# Design review: a nanobody against an Ignavibacterium STAS domain-containing protein

Target, the STAS domain-containing protein: MLDFERRMAYGFVIEKVNLSRATIKEAQEFKVLLDEDILRGHTIIIVDLSECEFMDSTFIGVLVVTFKKLVKLGGSLKIVKPGLFANSILNYTGSIEVFEIFDTLNDALSSIKDKKPLREEILN

Starting nanobody (VHH): QLQLVESGGGLVQAGGSMRLSCAASGTFDILTMGWHRQAPGKQRELVAKIVFGRPYYDDSVKGRFTISRDNTKNTVYLQMNSLKVEDTAVYYCAATTFEAFVKKYWGQGTQVTVSS

Predicted complex (target, then binder):
Amino acid sequence: MLDFERRMAYGFVIEKVNLSRATIKEAQEFKVLLDEDILRGHTIIIVDLSECEFMDSTFIGVLVVTFKKLVKLGGSLKIVKPGLFANSILNYTGSIEVFEIFDTLNDALSSIKDKKPLREEILN
Amino acid sequence: QLQLVESGGGLVQAGGSMRLSCAASGTFDILTMGWHRQAPGKQRELVAKIVFGRPYYDDSVKGRFTISRDNTKNTVYLQMNSLKVEDTAVYYCAATTFEAFVKKYWGQGTQVTVSS
């Protein structure tokens, strides 16, 4: 099983993290994968952390850097919440206030399909 | 270290308006700024935040409160309209920063009292 699994969908990509512990050891590889997604033109990325029980500050930093890049492009980074301990780390550090976090992958997918028309609704 | 200084607050009648300000003494990347409130006997709860220019509101204040940020002054504002007695609380400015890691900072709090 790969540490990271990519799934493509219309207008977005899902990066599933198959690591129970996501740390500095894997952070650079993940950063490269996320940078490739952006280079390929994906401006909405879902990171599925549902199997992840621990993250260190370096791995969280990759998520923050990617979030900043995506927002500059008018896109978004969406997180499927990790296990209880890793989620407590996100909460304790204040990182949970930075990210758009969902309970399930289906919730994250629904947030794309139901409301974000690509351009504005400014019309009228 | 980052310092957050709130201003505004005080006594206002129900239906009235008030504006809070919070200035950050500059430091590294400020990812979020926002406001929390704590009513007597209750837990501190999110009121509104700005995450990289995008505002988010608790449902209890949507349509009545507006959050904005002046990046040139590192200052966040909370415009509170149509105030209710239930809005009475200590309001805390909060910011989340990133350098090597994510860190959260709090202001000292300012009292908002809405009288009927």
């Amino acid at each position: 099983m790969l540490d990271f699994e990519r799934r493509m969908a219309y207008g977005f990509v899902i990066e599933k993290v198959n690591l129970s512990r996501a740390t500095i050891k894997e952070a650079q590889e993940f950063k490269v994968l996320l940078d490739e997604d952006i280079l390929r033109g994906h401006t909405i990325i879902i990171v599925d952390l549902s199997e992840c029980e621990f993250m260190d500050s370096t791995f969280i930093g990759v998520l923050v850097v990617t979030f900043k890049k995506l927002v500059k492009l008018g896109g978004s980074l969406k997180i499927v919440k990790p296990g209880l301990f890793a989620n407590s780390i996100l909460n304790y550090t204040g990182s949970i206030e930075v990210f758009e976090i969902f309970d399930t992958l289906n919730d994250a997918l629904s947030s794309i399909k139901d409301k974000k028309p690509l351009r504005e609704e400014i019309l009228n | 270290q980052l310092q957050l200084v709130e201003s505004g607050g005080g006594l206002v009648q129900a239906g009235g308006s008030m504006r809070l300000s919070c200035a950050a003494s500059g430091t590294f990347d400020i990812l979020t700024m926002g406001w929390h409130r704590q009513a007597p006997g209750k837990q501190r709860e999110l009121v509104a935040k700005i995450v990289f220019g995008r505002p988010y509101y608790d449902d209890s204040v949507k349509g009545r409160f507006t959050i904005s940020r002046d990046n040139t002054k590192n200052t966040v504002y909370l415009q509170m309209n149509s105030l209710k007695v239930e809005d009475t609380a200590v309001y805390y400015c909060a910011a989340t920063t990133f350098e090597a890691f994510v860190k959260k900072y709090w202001g000292q709090g300012t009292q908002v009292t809405v009288s009927s």

Residues are numbered sequentially along each chain, with no antibody numbering scheme. The site is mostly helical and has two parts. On the first, target G61, V64, V65, F67 and V71 offer a nonpolar surface to binder L31, V51, F52 and F98, while target K68 forms a salt bridge with binder D29.

The second surrounds target E97 and V98. Binder H36 and K104 engage E97 through a hydrogen bond and a salt bridge, respectively, and binder K49 hydrogen-bonds to its backbone. Binder L31, T32 and T96 lie against V98.

All structures and outcomes here are computed predictions, with no measured affinities behind them. Each mutant is compared with the parent sequence, meaning the best design up to that point.

## The CDR2 rim and the surface around target E97 and V98

R54M, in CDR2, is predicted to be deleterious. The arginine only grazes target G75, and the mutant cannot be placed reliably on the target. So marginal a contact does not explain the loss, and R54 stays.

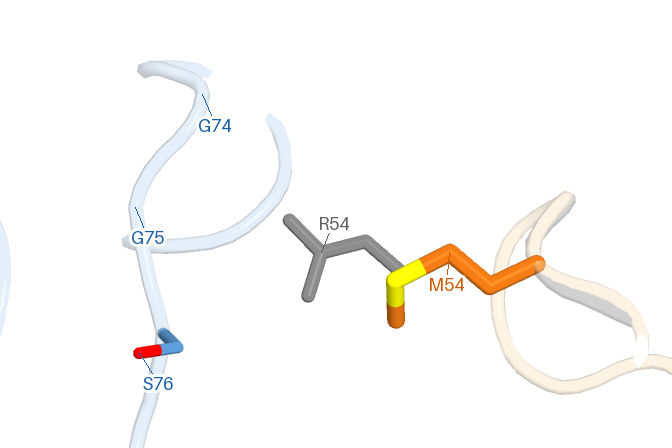
R54M overlaid on the parent's pose, with the old side chain in gray, the new one in orange and target G74, G75 and S76 in blue. Each close-up shows one of several predicted models, with close polar atoms joined by dashes; the description keeps to bonds found in a majority of the models.

In CDR3, T96V is predicted to be beneficial. Both side chains rest against target V98. Valine keeps threonine's branched shape but has a methyl in place of the hydroxyl, which probably suits this nonpolar neighbor better. T96V joins the parent sequence.

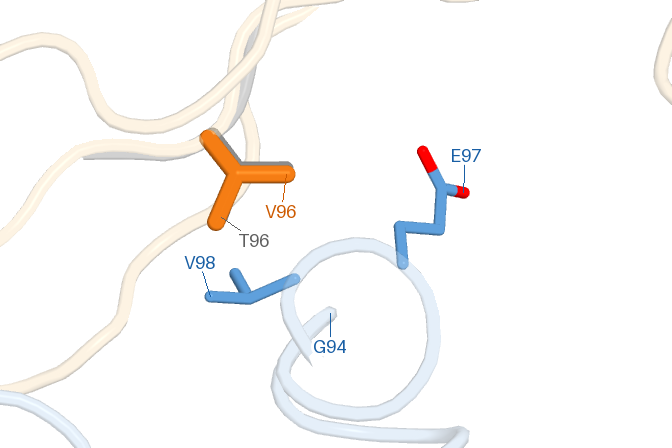
T96V with target G94, E97 and V98.

The double mutant R54F+K104Q is predicted to be strongly deleterious and is dropped. In the parent, R54 skims target G75 and S76, while K104 in CDR3 lies against target G94 and forms a salt bridge with E97. The mutant has no dependable binding geometry. Losing the charge pair is a plausible cause, but the two mutations cannot be separated.

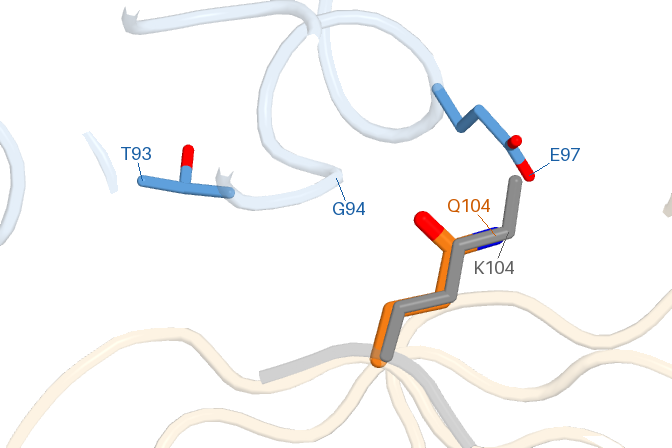
K104Q overlaid on the parent's pose, beside target T93, G94 and E97.

For T32N, in CDR1, the predicted effect is deleterious. Threonine contacts target V98, whereas the asparagine mutant's placement is uncertain. A polar amide may be a poor replacement for a methyl-bearing side chain beside that valine. The parent is unchanged.

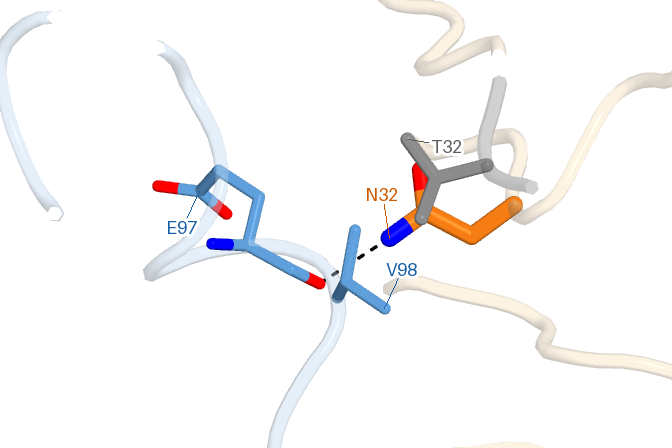
T32N with target E97 and V98.

## The helix carrying target K68 and its flanks

D29I+F52Y is predicted to be strongly deleterious, and neither mutation is kept. The parent's D29 pairs with target K68, and its F52 leans on target K68 and V71. Isoleucine cannot form the salt bridge, and tyrosine brings a hydroxyl to a largely nonpolar contact. Either could be responsible, and the modelled complex is too uncertain to say more.

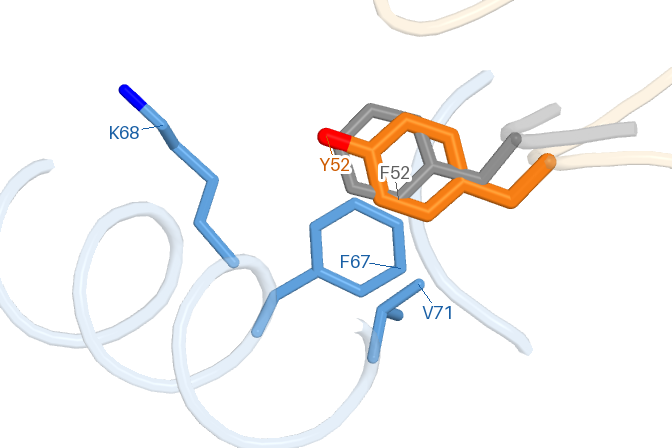
F52Y with target F67, K68 and V71.

R54N is predicted to be neutral, so the parent keeps arginine. Its glancing contacts with target G75 and S76 disappear, and asparagine finds no lasting partner. Those contacts seem dispensable, which leaves the cost of methionine here unexplained.

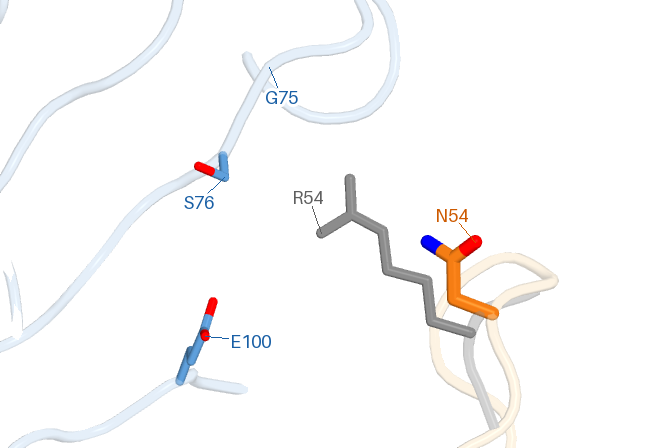
R54N with target G75, S76 and E100.

In CDR3, F98Y+K103L is predicted to be strongly deleterious and is set aside. Binder F98 sits against target G61 and V64, and binder K103 just reaches target T93. No trustworthy pose emerges for the mutant. A ring lying over a helical glycine may have little room for a hydroxyl, but removing the lysine could matter as much.

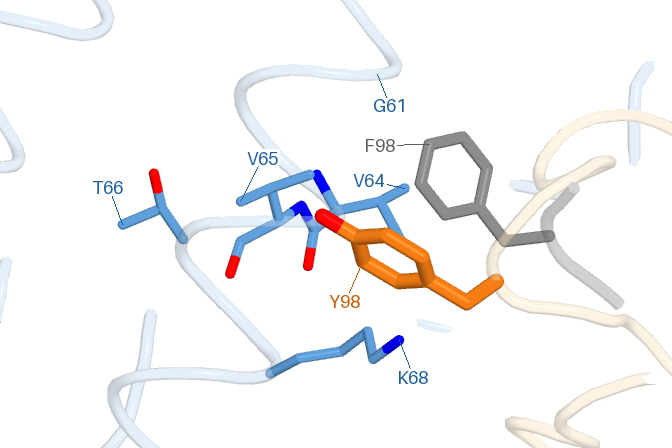
F98Y overlaid on the parent's pose, beside target G61, V64, V65, T66 and K68.

Shrinking a CDR2 side chain with F52V is predicted to be neutral. Phenylalanine meets target K68 and V71, whereas valine meets F67 and V71, and binder V51 gains a contact with target V98. An aromatic ring therefore appears unnecessary, though valine offers no advantage and is not adopted.

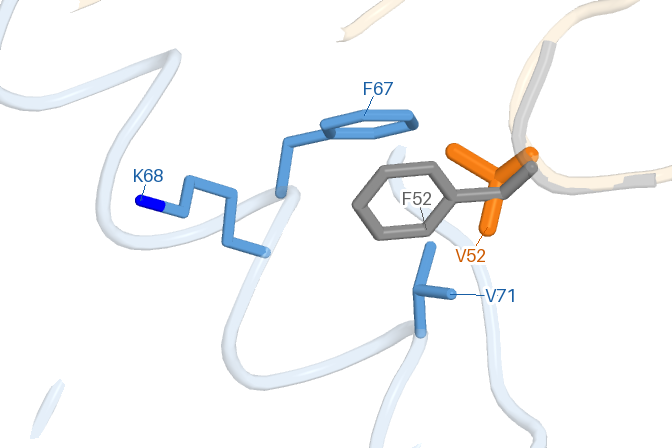
F52V with target F67, K68 and V71.

## Where CDR1 and CDR2 span the site

T32M is predicted to be beneficial and enters the parent sequence. The residue's contact shifts from target V98 to E97, while binder V51 picks up V98. Methionine is long, flexible and largely nonpolar, so it may fit along the glutamate while neighboring binder residues cover the valine.

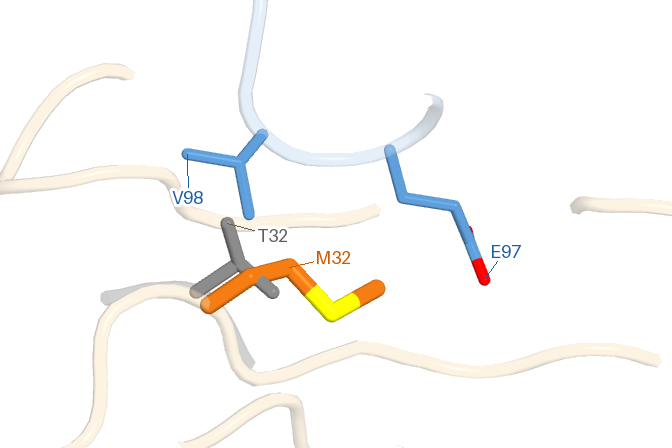
T32M with target E97 and V98.

The prediction for F52L is beneficial, and it too is carried forward. In the current parent, phenylalanine touches target F67 and V71. Leucine keeps both and adds K68. It plausibly fits this helical surface better than a rigid ring and reaches further than valine, although valine was tested in an earlier parent.

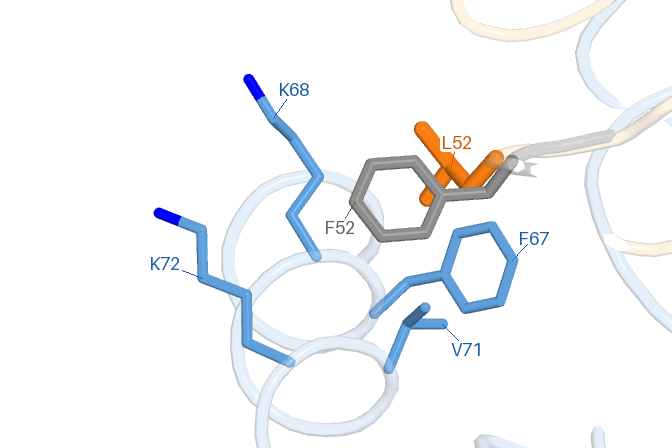
F52L with target F67, K68, V71 and K72.

## Charged and polar residues around target E97 and K68

K104Y is predicted to be neutral, and lysine stays. Tyrosine gives up the salt bridge to target E97 but hydrogen-bonds to that residue, still lies against G94 and E97, and adds target T93. These contacts seem to compensate, suggesting that a positive charge is not essential here.

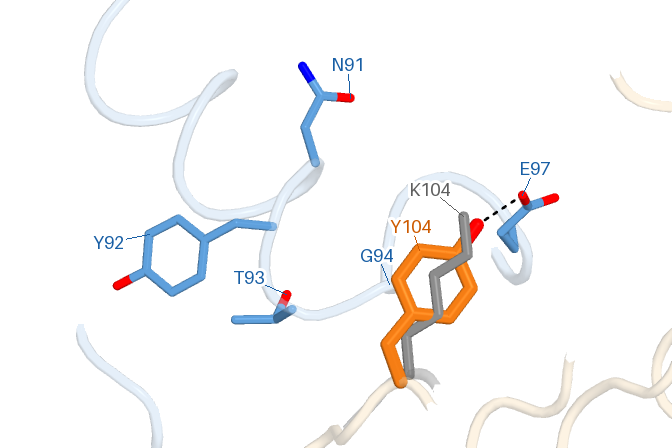
K104Y with target N91, Y92, T93, G94 and E97.

Reversing the neighboring charge with K103E is predicted to be strongly deleterious. Lysine only brushes target T93, and glutamate holds no consistent contact. Binder V102 also slips from target S95 to G94. These small changes do not account for so large a loss, which may reflect electrostatics or the shape of CDR3. K103 is retained.

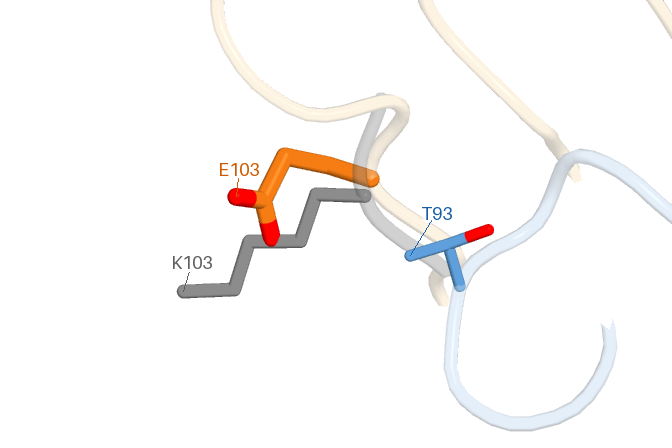
K103E with target T93.

D29E, in CDR1, is predicted to be neutral and is not taken up. Glutamate preserves the salt bridge with target K68 and adds some packing against it. The charge pair appears to tolerate either length of acidic side chain.

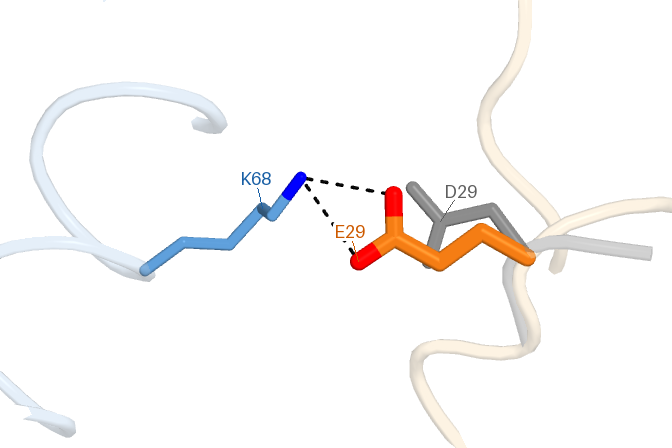
D29E with target K68.

The combination D29Y+V51K is predicted to be strongly deleterious and is discarded. It removes the acidic partner of target K68 and puts a charge where valine had nestled against target F67 and V98. Both changes look unfavorable, but the mutant yields no reliable complex and neither is tested alone.

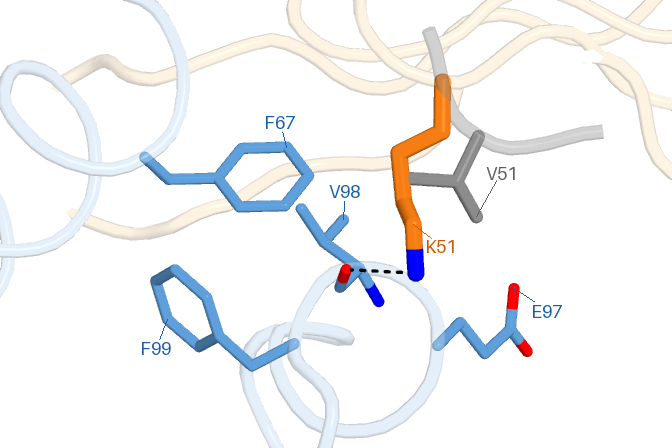
V51K with target F67, E97, V98 and F99.

K104N is predicted to be strongly deleterious, leaving the parent as it is. Lysine runs along target G94 and pairs with E97, while the mutant has no well-defined pose. Since uncharged tyrosine is tolerated, charge loss alone is an unlikely explanation. Asparagine is probably too short to supply replacement contacts.

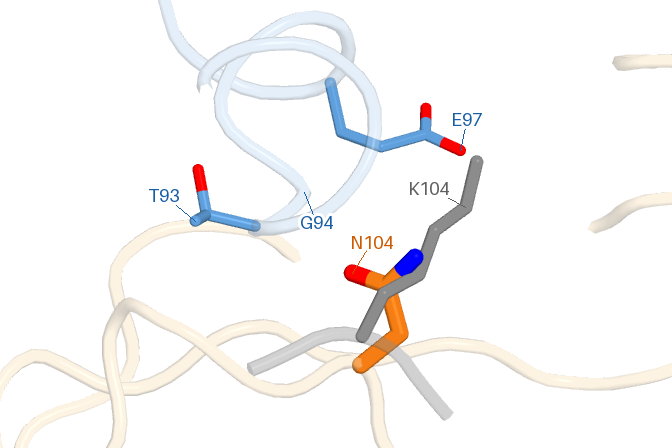
K104N with target T93, G94 and E97.

With M32N, the predicted effect is strongly deleterious, so methionine remains. Asparagine trades packing against target E97 for a hydrogen bond to its backbone, and binder V96 loses its own contact with E97. The new bond apparently does not repay the lost packing and the cost of removing water from an amide. This agrees with the result for T32N.

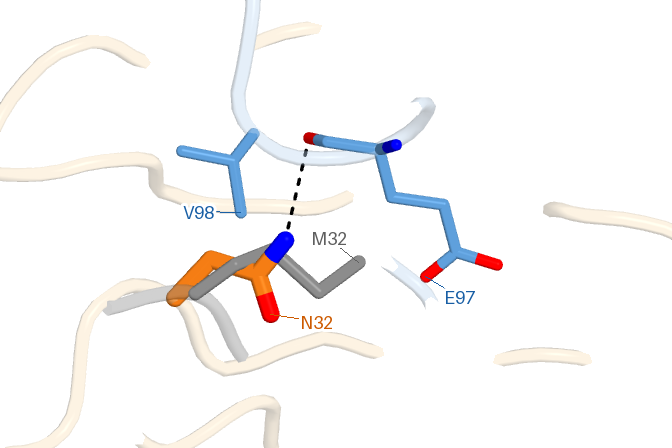
M32N with target E97 and V98.

## CDR3 and the turn at target G94

V102T is predicted to be deleterious and is not kept. Valine rests on target T93 and S95, whereas threonine makes a backbone-to-backbone hydrogen bond with G94. Elsewhere, binder F101 gains target I60 and G61, binder F98 exchanges target G61 for K68, and binder L31 loses target V64. Replacing a methyl with a hydroxyl seems to reseat the loop at the expense of its original packing.

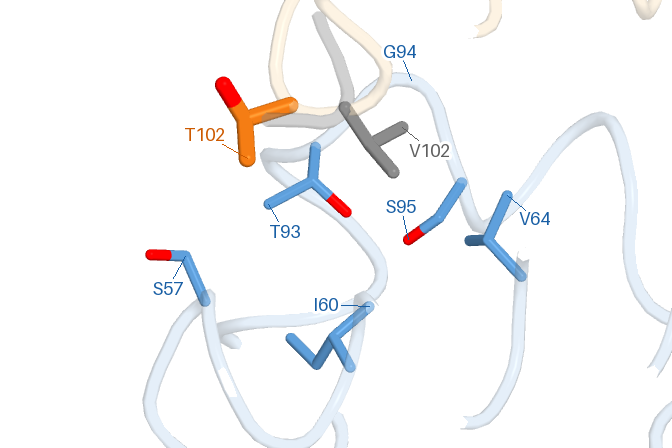
V102T with target S57, I60, V64, T93, G94 and S95.

A100G+K104R is predicted to be beneficial, and both mutations pass into the parent sequence. Arginine keeps the contact with target G94 and the salt bridge with E97. It adds a hydrogen bond to the backbone of target N91, and its own backbone bonds to that of target T93. Binder A100 has no persistent contact, and G100 only grazes target S57. Arginine's reach and extra hydrogen-bond donors offer an explanation, but glycine may also help the loop adjust, so the gain belongs to the pair.

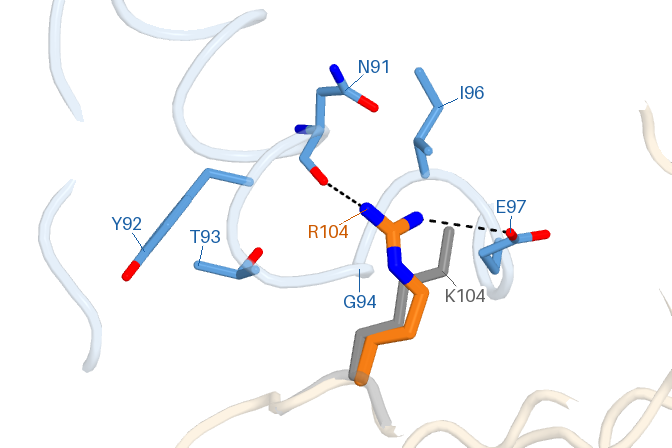
K104R with target N91, Y92, T93, G94, I96 and E97.

V102H is predicted to be strongly deleterious, and valine stays. Packing against target T93 and S95 gives way to faint contacts with Y92, T93 and G94. Binder F101, F98 and L31 shift as they do with V102T, and binder R104 loses its backbone hydrogen bond to target T93. The repeated pattern suggests that a small nonpolar residue here holds CDR3 in position.

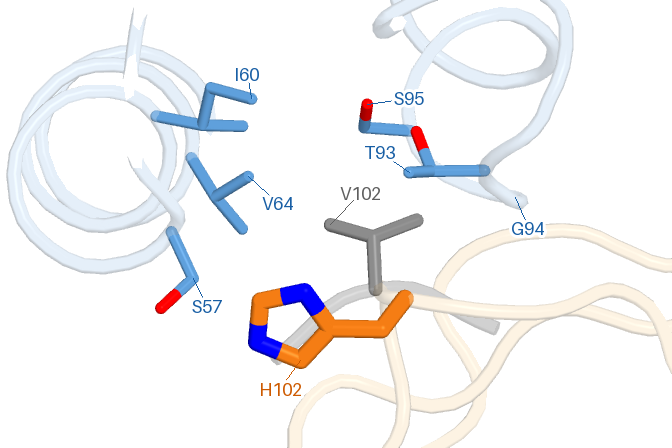
V102H with target S57, I60, V64, T93, G94 and S95.

## The interface as a whole

The best design is T32M+F52L+T96V+A100G+K104R. It is predicted to bind far better than the starting nanobody, and its interface is modelled with confidence.

Its sequence: QLQLVESGGGLVQAGGSMRLSCAASGTFDILMMGWHRQAPGKQRELVAKIVLGRPYYDDSVKGRFTISRDNTKNTVYLQMNSLKVEDTAVYYCAAVTFEGFVKRYWGQGTQVTVSS

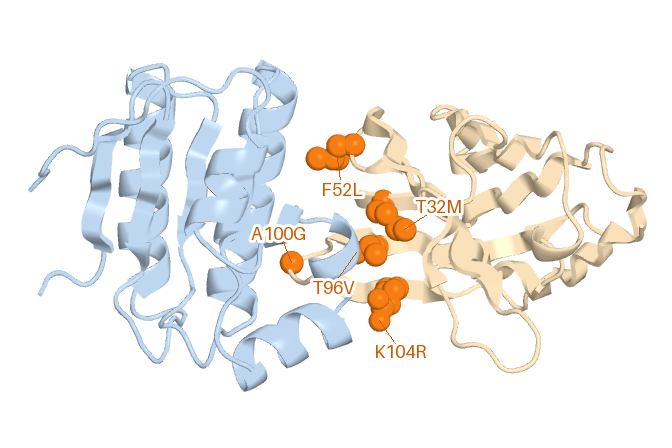
The whole final complex, with the target in pale blue, the binder in pale orange and the side chains that differ from the start as orange spheres.

Against this target, the predictions favor nonpolar packing across both parts of the site. Binder F98 covers target G61, V64 and V65, and leucine is the preferred residue tried at binder position 52, against target F67, K68 and V71. Binder L31 and V51 link that helix to target V98. Around target T93 to V98, the favored binder residues are methionine at 32 and valine at both 96 and 102.

The predictions also favor a partner for each of the site's charges. Target K68 is served about equally by aspartate or glutamate at binder position 29. Target E97 is best served by a long hydrogen-bond donor at binder position 104, with arginine alongside G100 the leading combination. Binder H36 and K49 also hydrogen-bond to E97, though neither is varied.

On the same computed evidence, the binder changes to avoid are asparagine at 32 or 104, threonine or histidine at 102, glutamate at 103 and methionine at 54. Removing the acid at 29, putting lysine at 51 or placing tyrosine at 52 or 98 is also suspect, but these appear only in double mutants. A new hydrogen bond that displaces existing packing, as at binder positions 32 and 102, is predicted to be a poor trade.